Engineer: A tryptophan sits on a loop near the N terminus of our target, TrfA from Piscirickettsia, at the site where a nanobody is modelled.

The target sequence is: MPVSQPVWAIQTSTFRVQSSLYSIKNKANQRRIYNQEQIPSIGPYHIILTGEELLQYDLAVLYSIIHKGQQTNPTANKINISIAEILQALQSSDGSSQRKAIHRSIERNAQMQIYLQSAHKNYQFNQIEFFDFNKITKNYSITLAKEHFELEKAHPCQINLFTRNALAQGLTSWLYGFIISSTEQALQLSMDQLRILCGAEIKNHYAFKGCVARSIEILQKINLIEANWAINQQNILQLTRKQPTNSLQNMPSRLINLT

The starting nanobody is: QVQLQESGGGLVQAGGSLRLSCAASAASLSLYNVGWYRQAPGKERAAAAAASGLGKTYAADSVKGRFTISRDNAKNTVYLQMNSLKPEDTAVYYCAAELAATAAETYWGQGTQVTVSS

Predicted structure:
């Protein structure tokens, strides 16, 4: 019998969470249209986009799809998922506007062409290569880019999707992904670096600093970071990640996958 | 590492109620996402209800409105209040906990049997 692990974990790649690829812009604002435009990022890739701007909500939709695939067949890039399953993962109410928003998000993820340039290898792909929606069964058949698997191996990170989808989809969810994906325990980032990396449109640096502080307080409450964080007089955010426990002795995760 | 102990299972007639308890030791549950999973004979183990460390809750469609998950931090205990029980709710119920920030590890209780007679 297959065993549902706390199946809220997803394996992903750092480029999605260490950049403005999925920006924090409010969804009510007009989305940019990129034409071979480089976006802010850190890590190994320069990221060049062609397509309609993606927001944190669009990452929540994509991650819900990736999560379904990793739970059912982690070696395949084809995923079957109903629109109801996506709504449940998002912890969303179910109405025509919510279903339309999901469909448009899948379209945006499928239409965004991503070029990743690094010292070792370049990639060109769309996150979703193909999708089909069955109006009778309300099921999507989604094909993820095959590059997905190689990118996860090259620069991996693990995200708790139940926790991430419980956060406000904006600065807080972006900071969660940025911090959890860091290989460094101690982080120092200026407010200017953060504003640029997360894709903020807020010009008032005092207002942005306040938003960051409020988001970090939430992340402290879930024990992601140590309580001694601060934004210093040079407007540098200083924080220390809490290390996760490394024990696997309670329930072997690989044996739970005896599907 | 957290250790979980379920209690409160048993035999109940349809329409009745039960309250399951999951007592934790060795760590505070406040750091964890917690949930109740159930496995009926011949079926896969599935989530019945869950609560995040941020206070968001989840309930499967089959139990929505009937099952309520809650926690008592002073007692380091998670509860599942099951009302309006149906024969199809018959299963072994497992308590589970995972760290809220990372999902790096999952800890399981031993399970408690719930049987609903018609």
């Amino acid at each position: 019998m297959p065993v549902s692990q706390p199946v809220w974990a997803i394996q992903t790649s750092t480029f999605r969470v260490q950049s403005s690829l999925y920006s924090i812009k409010n969804k009510a604002n007009q989305r940019r249209i990129y034409n071979q435009e480089q976006i802010p990022s850190i890590g190994p890739y320069h990221i060049i986009l062609t397509g309609e701007e993606l927001l944190q909500y669009d990452l929540a939709v994509l991650y819900s799809i990736i999560h379904k695939g990793q739970q059912t067949n982690p070696t395949a890039n084809k995923i079957n998922i109903s629109i109801a399953e996506i709504l449940q993962a998002l912890q969303s109410s179910d109405g025509s506007s919510q279903r339309k928003a999901i469909h448009r998000s899948i379209e945006r993820n499928a239409q965004m062409q991503i070029y990743l340039q690094s010292a070792h290898k370049n990639y060109q792909f769309n996150q979703i290569e193909f999708f089909d929606f069955n109006k009778i069964t309300k099921n999507y058949s989604i094909t993820l880019a095959k590059e997905h698997f190689e990118l996860e191996k090259a620069h991996p990170c693990q995200i708790n999707l139940f926790t991430r989808n419980a956060l406000a989809q904006g600065l807080t969810s972006w900071l969660y992904g940025f911090i959890i994906s860091s290989t460094e325990q101690a982080l120092q980032l200026s407010m200017d670096q953060l504003r640029i990396l997360c894709g903020a449109e807020i010009k008032n640096h005092y207002a942005f600093k306040g938003c960051v502080a409020r988001s970090i307080e939430i992340l402290q409450k879930i024990n992601l970071i140590e309580a001694n964080w601060a934004i210093n007089q040079q407007n540098i955010l200083q924080l220390t990640r809490k290390q996760p426990t490394n024990s696997l002795q309670n329930m072997p995760s690989r044996l739970i996958n005896l599907t | 590492q957290v250790q979980l102990q379920e209690s409160g299972g048993g035999l109940v007639q349809a329409g009745g109620s039960l309250r399951l308890s999951c007592a934790a030791s060795a760590a505070s549950l406040s750091l964890y996402n917690v949930g109740w999973y159930r496995q009926a004979p011949g079926k896969e183990r599935a989530a019945a209800a869950a609560a995040s460390g941020l206070g968001k809750t989840y309930a499967a469609d089959s139990v929505k409105g009937r099952f309520t998950i809650s926690r008592d931090n002073a007692k380091n205990t998670v509860y599942l209040q099951m009302n309006s029980l149906k024969p199809e709710d018959t299963a072994v119920y497992y308590c589970a906990a995972e760290l809220a920030a990372t999902a790096a590890e999952t800890y399981w209780g031993q399970g408690t049997q719930v049987t609903v007679s018609s």

Analyst: That is W8, with each chain numbered sequentially rather than by an antibody scheme. The nanobody's CDR2 covers the target's helical F162 and A166, while CDR3 hydrogen-bonds to N160, T163 and Y176. All structures and binding outcomes here are computed, not measured.

Engineer: Take A to L at position 101. This CDR3 alanine rests against the target's L224, and its backbone bonds to Y176. In the model, does the mutation tighten or loosen the complex?

Analyst: It loosens the predicted complex greatly. No reliable binding arrangement emerges, so I can only infer that leucine is too bulky where the backbone approaches the target so closely.

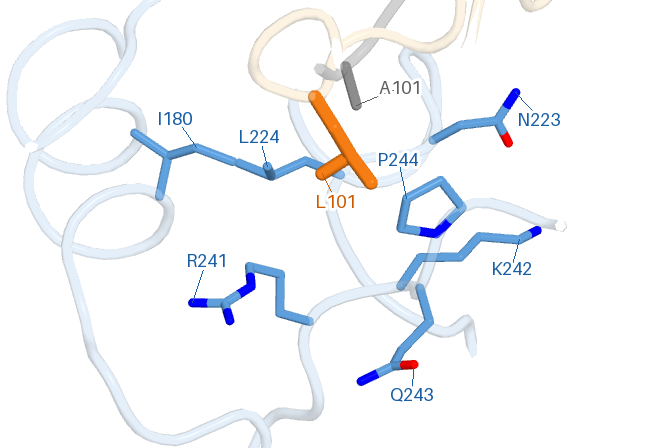
A to L at position 101 near target L224 and Q243, with the old side chain gray, the new one orange and target residues blue, as in all close-ups. Dashes in these pictures mark polar contacts in a single prediction; the text follows the consensus of the predictions, so the two can differ.

Engineer: Should I prioritize A to R at position 101, E to D at position 105 and Y to H at position 107? Besides the alanine's contacts, E105 grazes the target's T245, and Y107 has no steady partner.

Analyst: No, predicted binding falls sharply, and the model cannot place the nanobody with confidence. Crowding by arginine is plausible, but the three mutations cannot be separated.

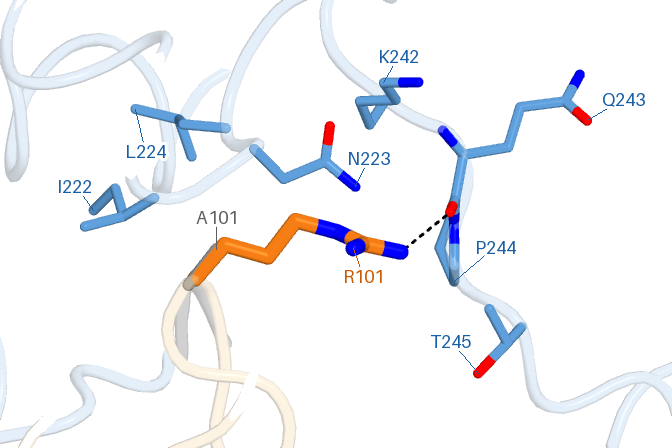
A to R at position 101, with target N223, L224 and Q243.

Engineer: Is the nanobody predicted to bind better or worse with A to S at position 50, L to F at position 54 and A to V at position 101? A50 touches the target's F162, L54 meets A166, L167 and I222, and A101 meets L224.

Analyst: Far worse, the prediction says, with no dependable docking. Each mutation adds size at an existing contact, so any could be responsible.

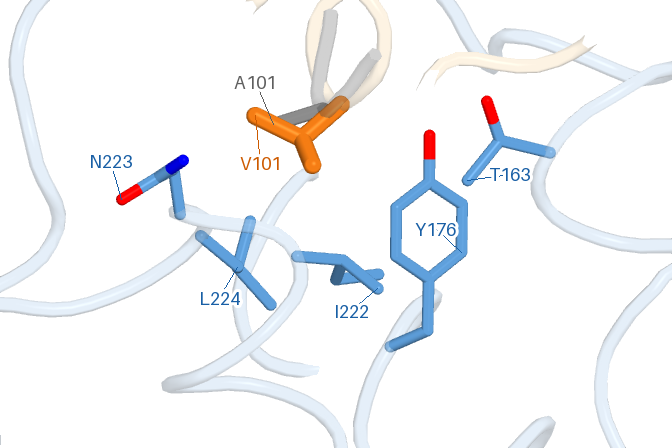
A to V at position 101, with target Y176, I222 and L224.

Engineer: Give me a call on A to M at position 101 alone, again beside the target's Y176 and L224: keep, cut, or indifferent?

Analyst: Cut; modelled binding worsens greatly and the pose is uncertain. Even flexible methionine is not accommodated, which suggests a shortage of room.

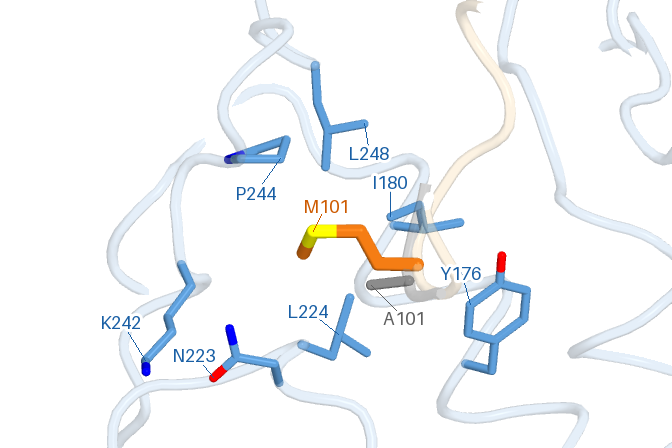
A to M at position 101, with target Y176, I180 and L224.

Engineer: How is recognition altered by K to Y at position 56, Y to Q at position 58 and L to T at position 99? K56 lies against the target's Q91 and A166, Y58 against Q88 and F162, and L99's backbone bonds to N160.

Analyst: Predicted recognition is much worse. With no trustworthy complex to inspect, I cannot single out a cause. The starting design remains the reference.

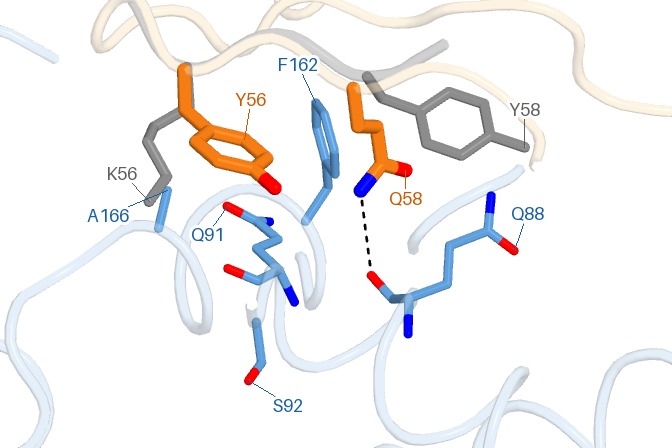
Y to Q at position 58 and K to Y at position 56, with target Q88, Q91, F162 and A166.

Engineer: Does L to E at position 54 tighten or loosen the modelled complex? That leucine contacts the target's A166, L167 and I222.

Analyst: It loosens the predicted complex drastically, leaving no well-defined pose. Those partners are all hydrophobic, so a carboxylate would probably shed its water and gain nothing in return.

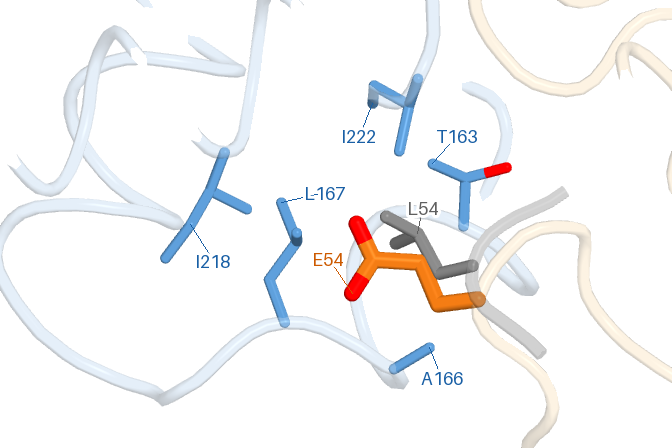
L to E at position 54, with target A166, L167 and I222.

Engineer: Should I prioritize L to I at position 31, in CDR1? The leucine leans on the target's N223.

Analyst: Yes, predicted binding rises, and this becomes the reference. Isoleucine keeps the N223 contact, and the nanobody's A100 now reaches the target's I222. The different branching may let the neighbouring loops settle differently.

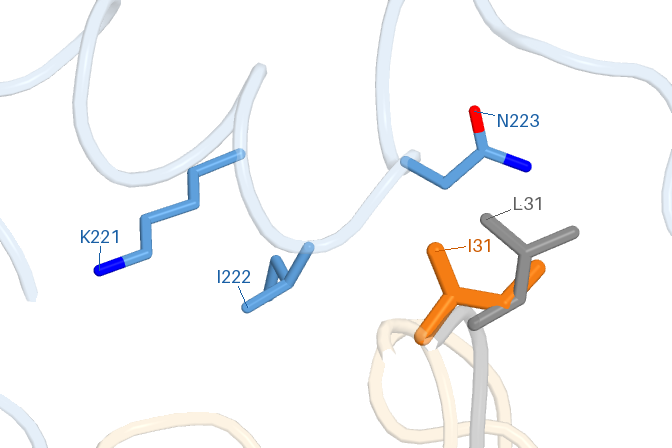
L to I at position 31, with target K221, I222 and N223.

Engineer: Is predicted binding better or worse with I to L at position 31, E to D at position 98 and E to R at position 105? I31 touches the target's N223. In this reference, E98 lies on W8 and bonds to V7's backbone, while E105 skims S4.

Analyst: Better in the prediction, so all three carry forward. L31 still meets N223, D98 stays on W8 and bonds to N160, and R105 brushes P6. The nanobody's Y58 gains a hydrogen bond to W8 and its W108 reaches V7, while its R45 and A100 lose contacts with the target's M1 and I222. The shorter acid may suit N160, though this variant cannot assign credit.

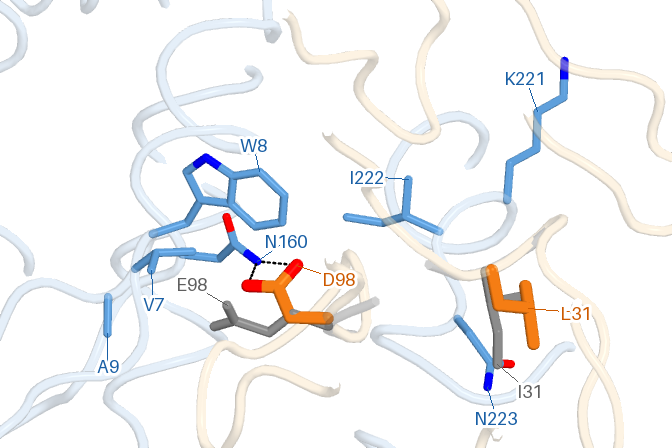
E to D at position 98 and I to L at position 31, with target W8, N160 and N223.

Engineer: Keep or cut S to D at position 28, a CDR1 serine with no lasting target contact?

Analyst: Indifferent; predicted binding is about flat, and the reference stands. Aspartate finds no partner either. The bond from the nanobody's Y58 to the target's W8 disappears, apparently at little cost.

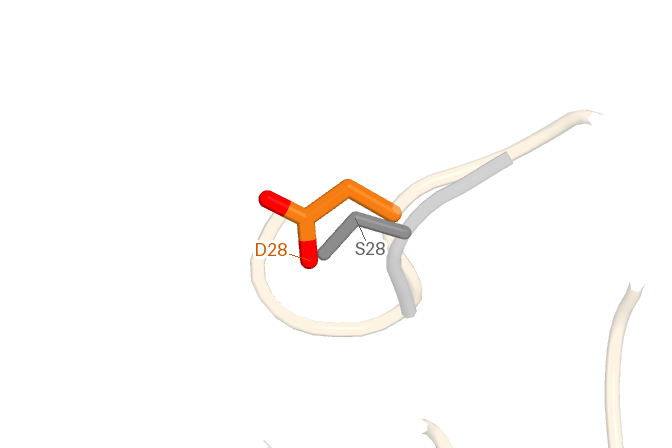
S to D at position 28, with no target residue near enough to draw.

Engineer: How does N to A at position 33 alter recognition? This CDR1 asparagine touches the target's W8 and F162 and hydrogen-bonds to N160 and T163.

Analyst: Modelled recognition worsens greatly. Alanine keeps the aromatic contacts but loses both bonds. The nanobody's D98 and T102 also lose bonds to N160, and Y58 its bond to W8. New backbone bonds from its A100 and A103 to the target's N160 and Q158 do not compensate. The amide probably organises this polar network.

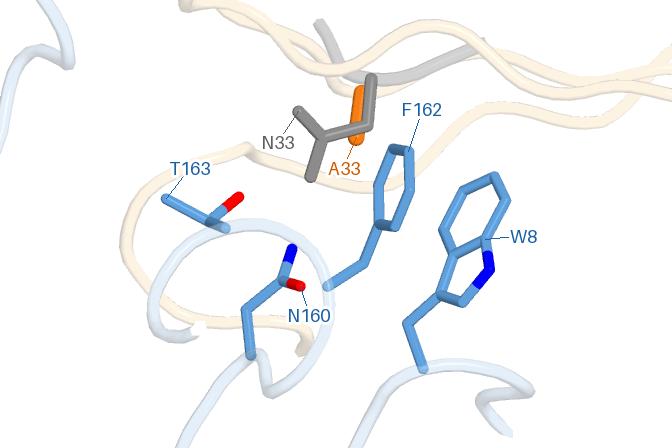
N to A at position 33, with target W8, N160, F162 and T163.

Engineer: Is the computed complex tighter or looser with Y to V at position 58? The tyrosine bonds to the target's W8 and lies against Q88 and F162.

Analyst: Neither; the modelled complex is about as strong, so tyrosine stays. Valine touches Q91 and F162 with no bond to W8, suggesting that a modest hydrophobic contact suffices.

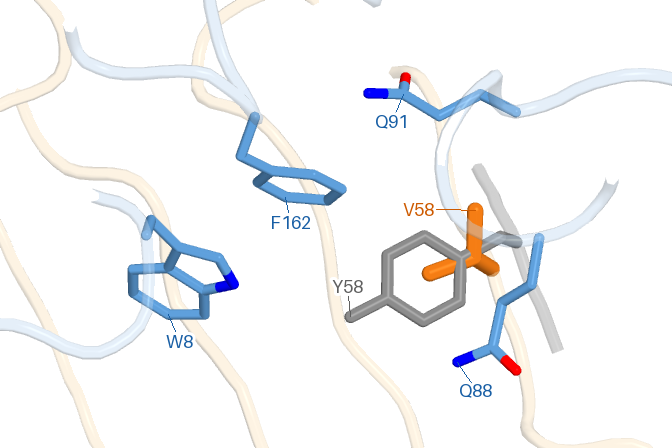
Y to V at position 58, with target W8, Q88, Q91 and F162.

Engineer: Should I prioritize Y to F at position 58, L to I at position 99 and R to G at position 105? Y58 has those same contacts, L99's backbone bonds to the target's N160, and R105 brushes P6.

Analyst: No, expected binding falls steeply. F58 keeps Q88 and F162, I99 keeps the backbone bond, G105 grazes V3, S4 and P6, and the nanobody's A101 gains the target's I222. F58 cannot bond to W8, but neither could valine. The contacts leave this drop unexplained.

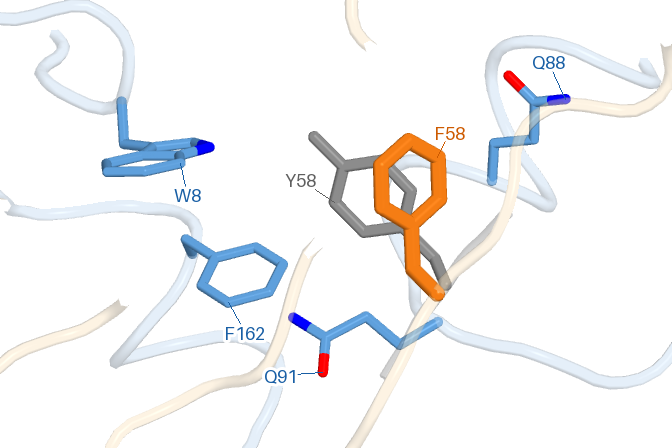
Y to F at position 58, with target W8, Q88, Q91 and F162.

Engineer: Is the nanobody expected to bind better or worse after G to A at position 53? This CDR2 glycine makes no steady contact.

Analyst: Better, the prediction says, making this the reference. Alanine has no steady contact either, so the interface offers no explanation. It may stiffen the loop between the nanobody's S52 and L54, both of which touch the target.

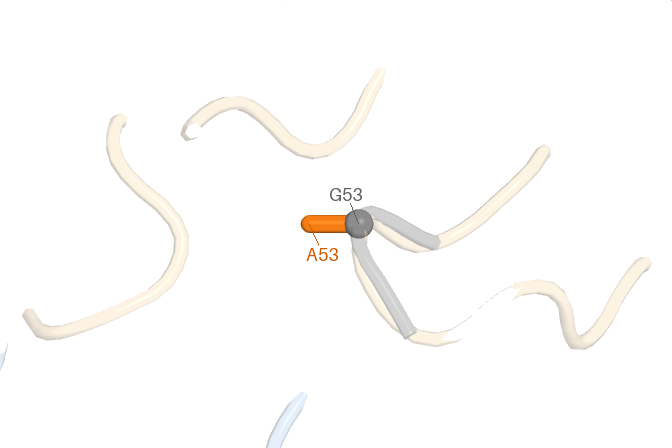
G to A at position 53, with no target residue near enough to draw.

Engineer: Your call on G to E at position 35, where CDR1 only just reaches the target's W8?

Analyst: Cut; computed binding worsens greatly. Glutamate lies against W8 and hydrogen-bonds to it, and the nanobody's A100 gains the target's I222. But the nanobody's N33 loses W8 and its bond to N160, its Y37 loses V7, and its D61 nears the target's like-charged D94. The added side chain seems to displace more useful contacts.

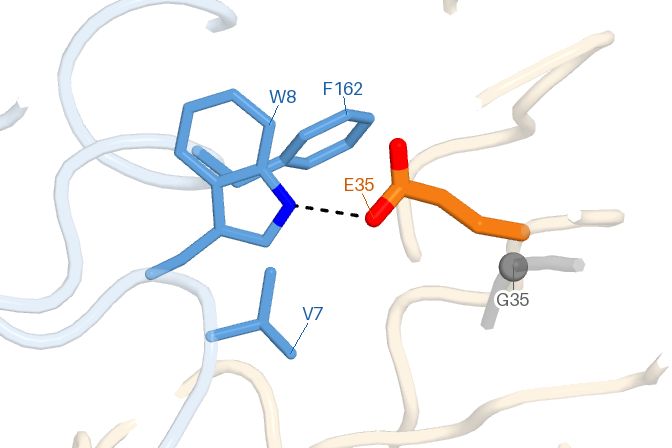
G to E at position 35, with target V7, W8 and F162.

Engineer: How does recognition change with L to I at position 31, A to G at position 101 and T to I at position 106? L31 now touches the target's I222 and N223, and A101 meets Y176 and L224. T106 lies on P6 and V7, bonding to V7's backbone.

Analyst: It is predicted to worsen greatly. I31 keeps only N223, G101 trades its contacts for a backbone bond to I222, and I106 touches V7 without bonding. The nanobody's N33 and L99 lose bonds to N160, and Y58 its bond to W8. Removing the methyl at 101 or the hydroxyl at 106 could matter, but neither is isolated.

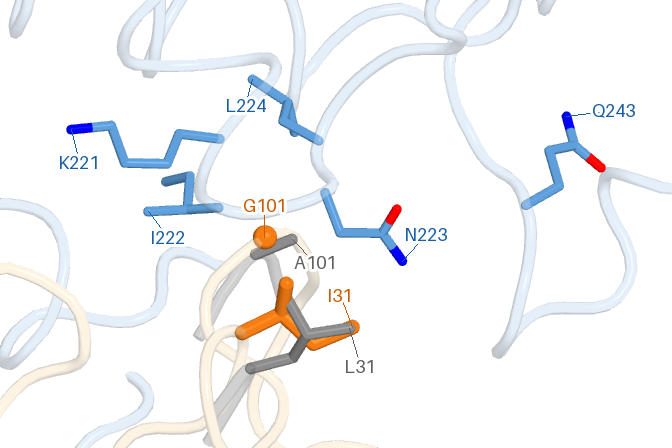
A to G at position 101 and L to I at position 31, with target I222, N223 and L224.

Engineer: Does R to E at position 105 tighten or loosen the modelled complex? The arginine only brushes the target's P6.

Analyst: It loosens the predicted complex, so arginine stays. Glutamate also brushes P6, while the nanobody's A100 gains the target's I222 and its Y58 loses the W8 bond. Those contacts explain little, though a longer-range charge effect is possible. Arginine may therefore have contributed to the earlier gain from three mutations.

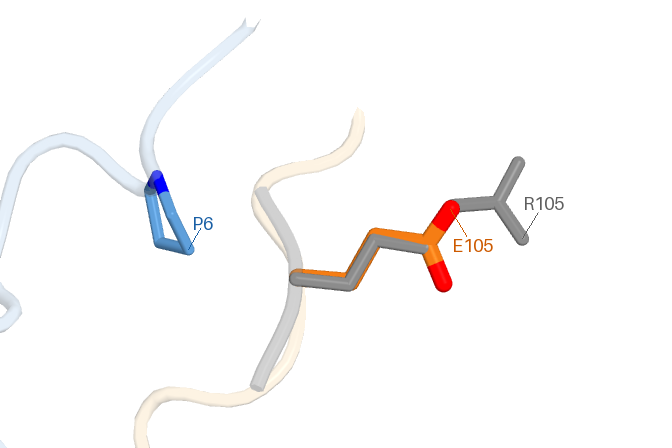
R to E at position 105, with target P6.

Engineer: Which design comes out best overall?

Analyst: The one with G to A at position 53, E to D at position 98 and E to R at position 105. It is predicted to bind far better than the start, with a confidently modelled interface.

Its sequence is: QVQLQESGGGLVQAGGSLRLSCAASAASLSLYNVGWYRQAPGKERAAAAAASALGKTYAADSVKGRFTISRDNAKNTVYLQMNSLKPEDTAVYYCAADLAATAARTYWGQGTQVTVSS

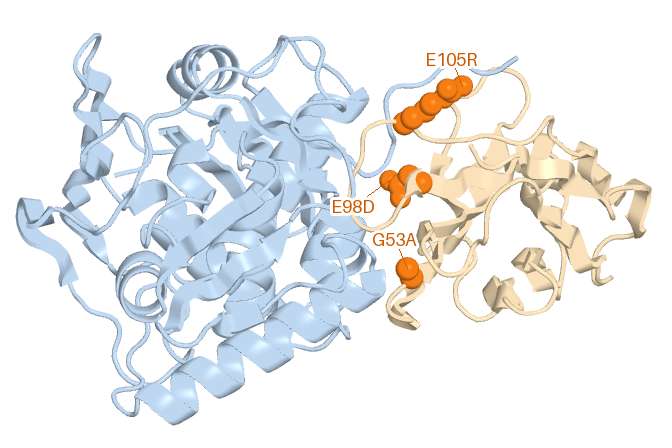
The whole final complex, with the target pale blue, the nanobody pale orange and side chains that differ from the start as orange spheres.

Engineer: So what does this target want from a binder?

Analyst: The predictions favor a polar core around the target's N160 and T163, supplied by the nanobody's N33, D98 and CDR3 backbone. They favor a hydrophobic side chain at 54 against the target's A166, L167 and I222, and alanine at 101 beside Y176 and L224. Position 58 can cover the target's F162 with tyrosine or valine. Alanine beats glycine at 53, and arginine beats glutamate at 105. The predictions disfavor bulk at 101, glutamate at 35 or 54, and removing the amide at 33.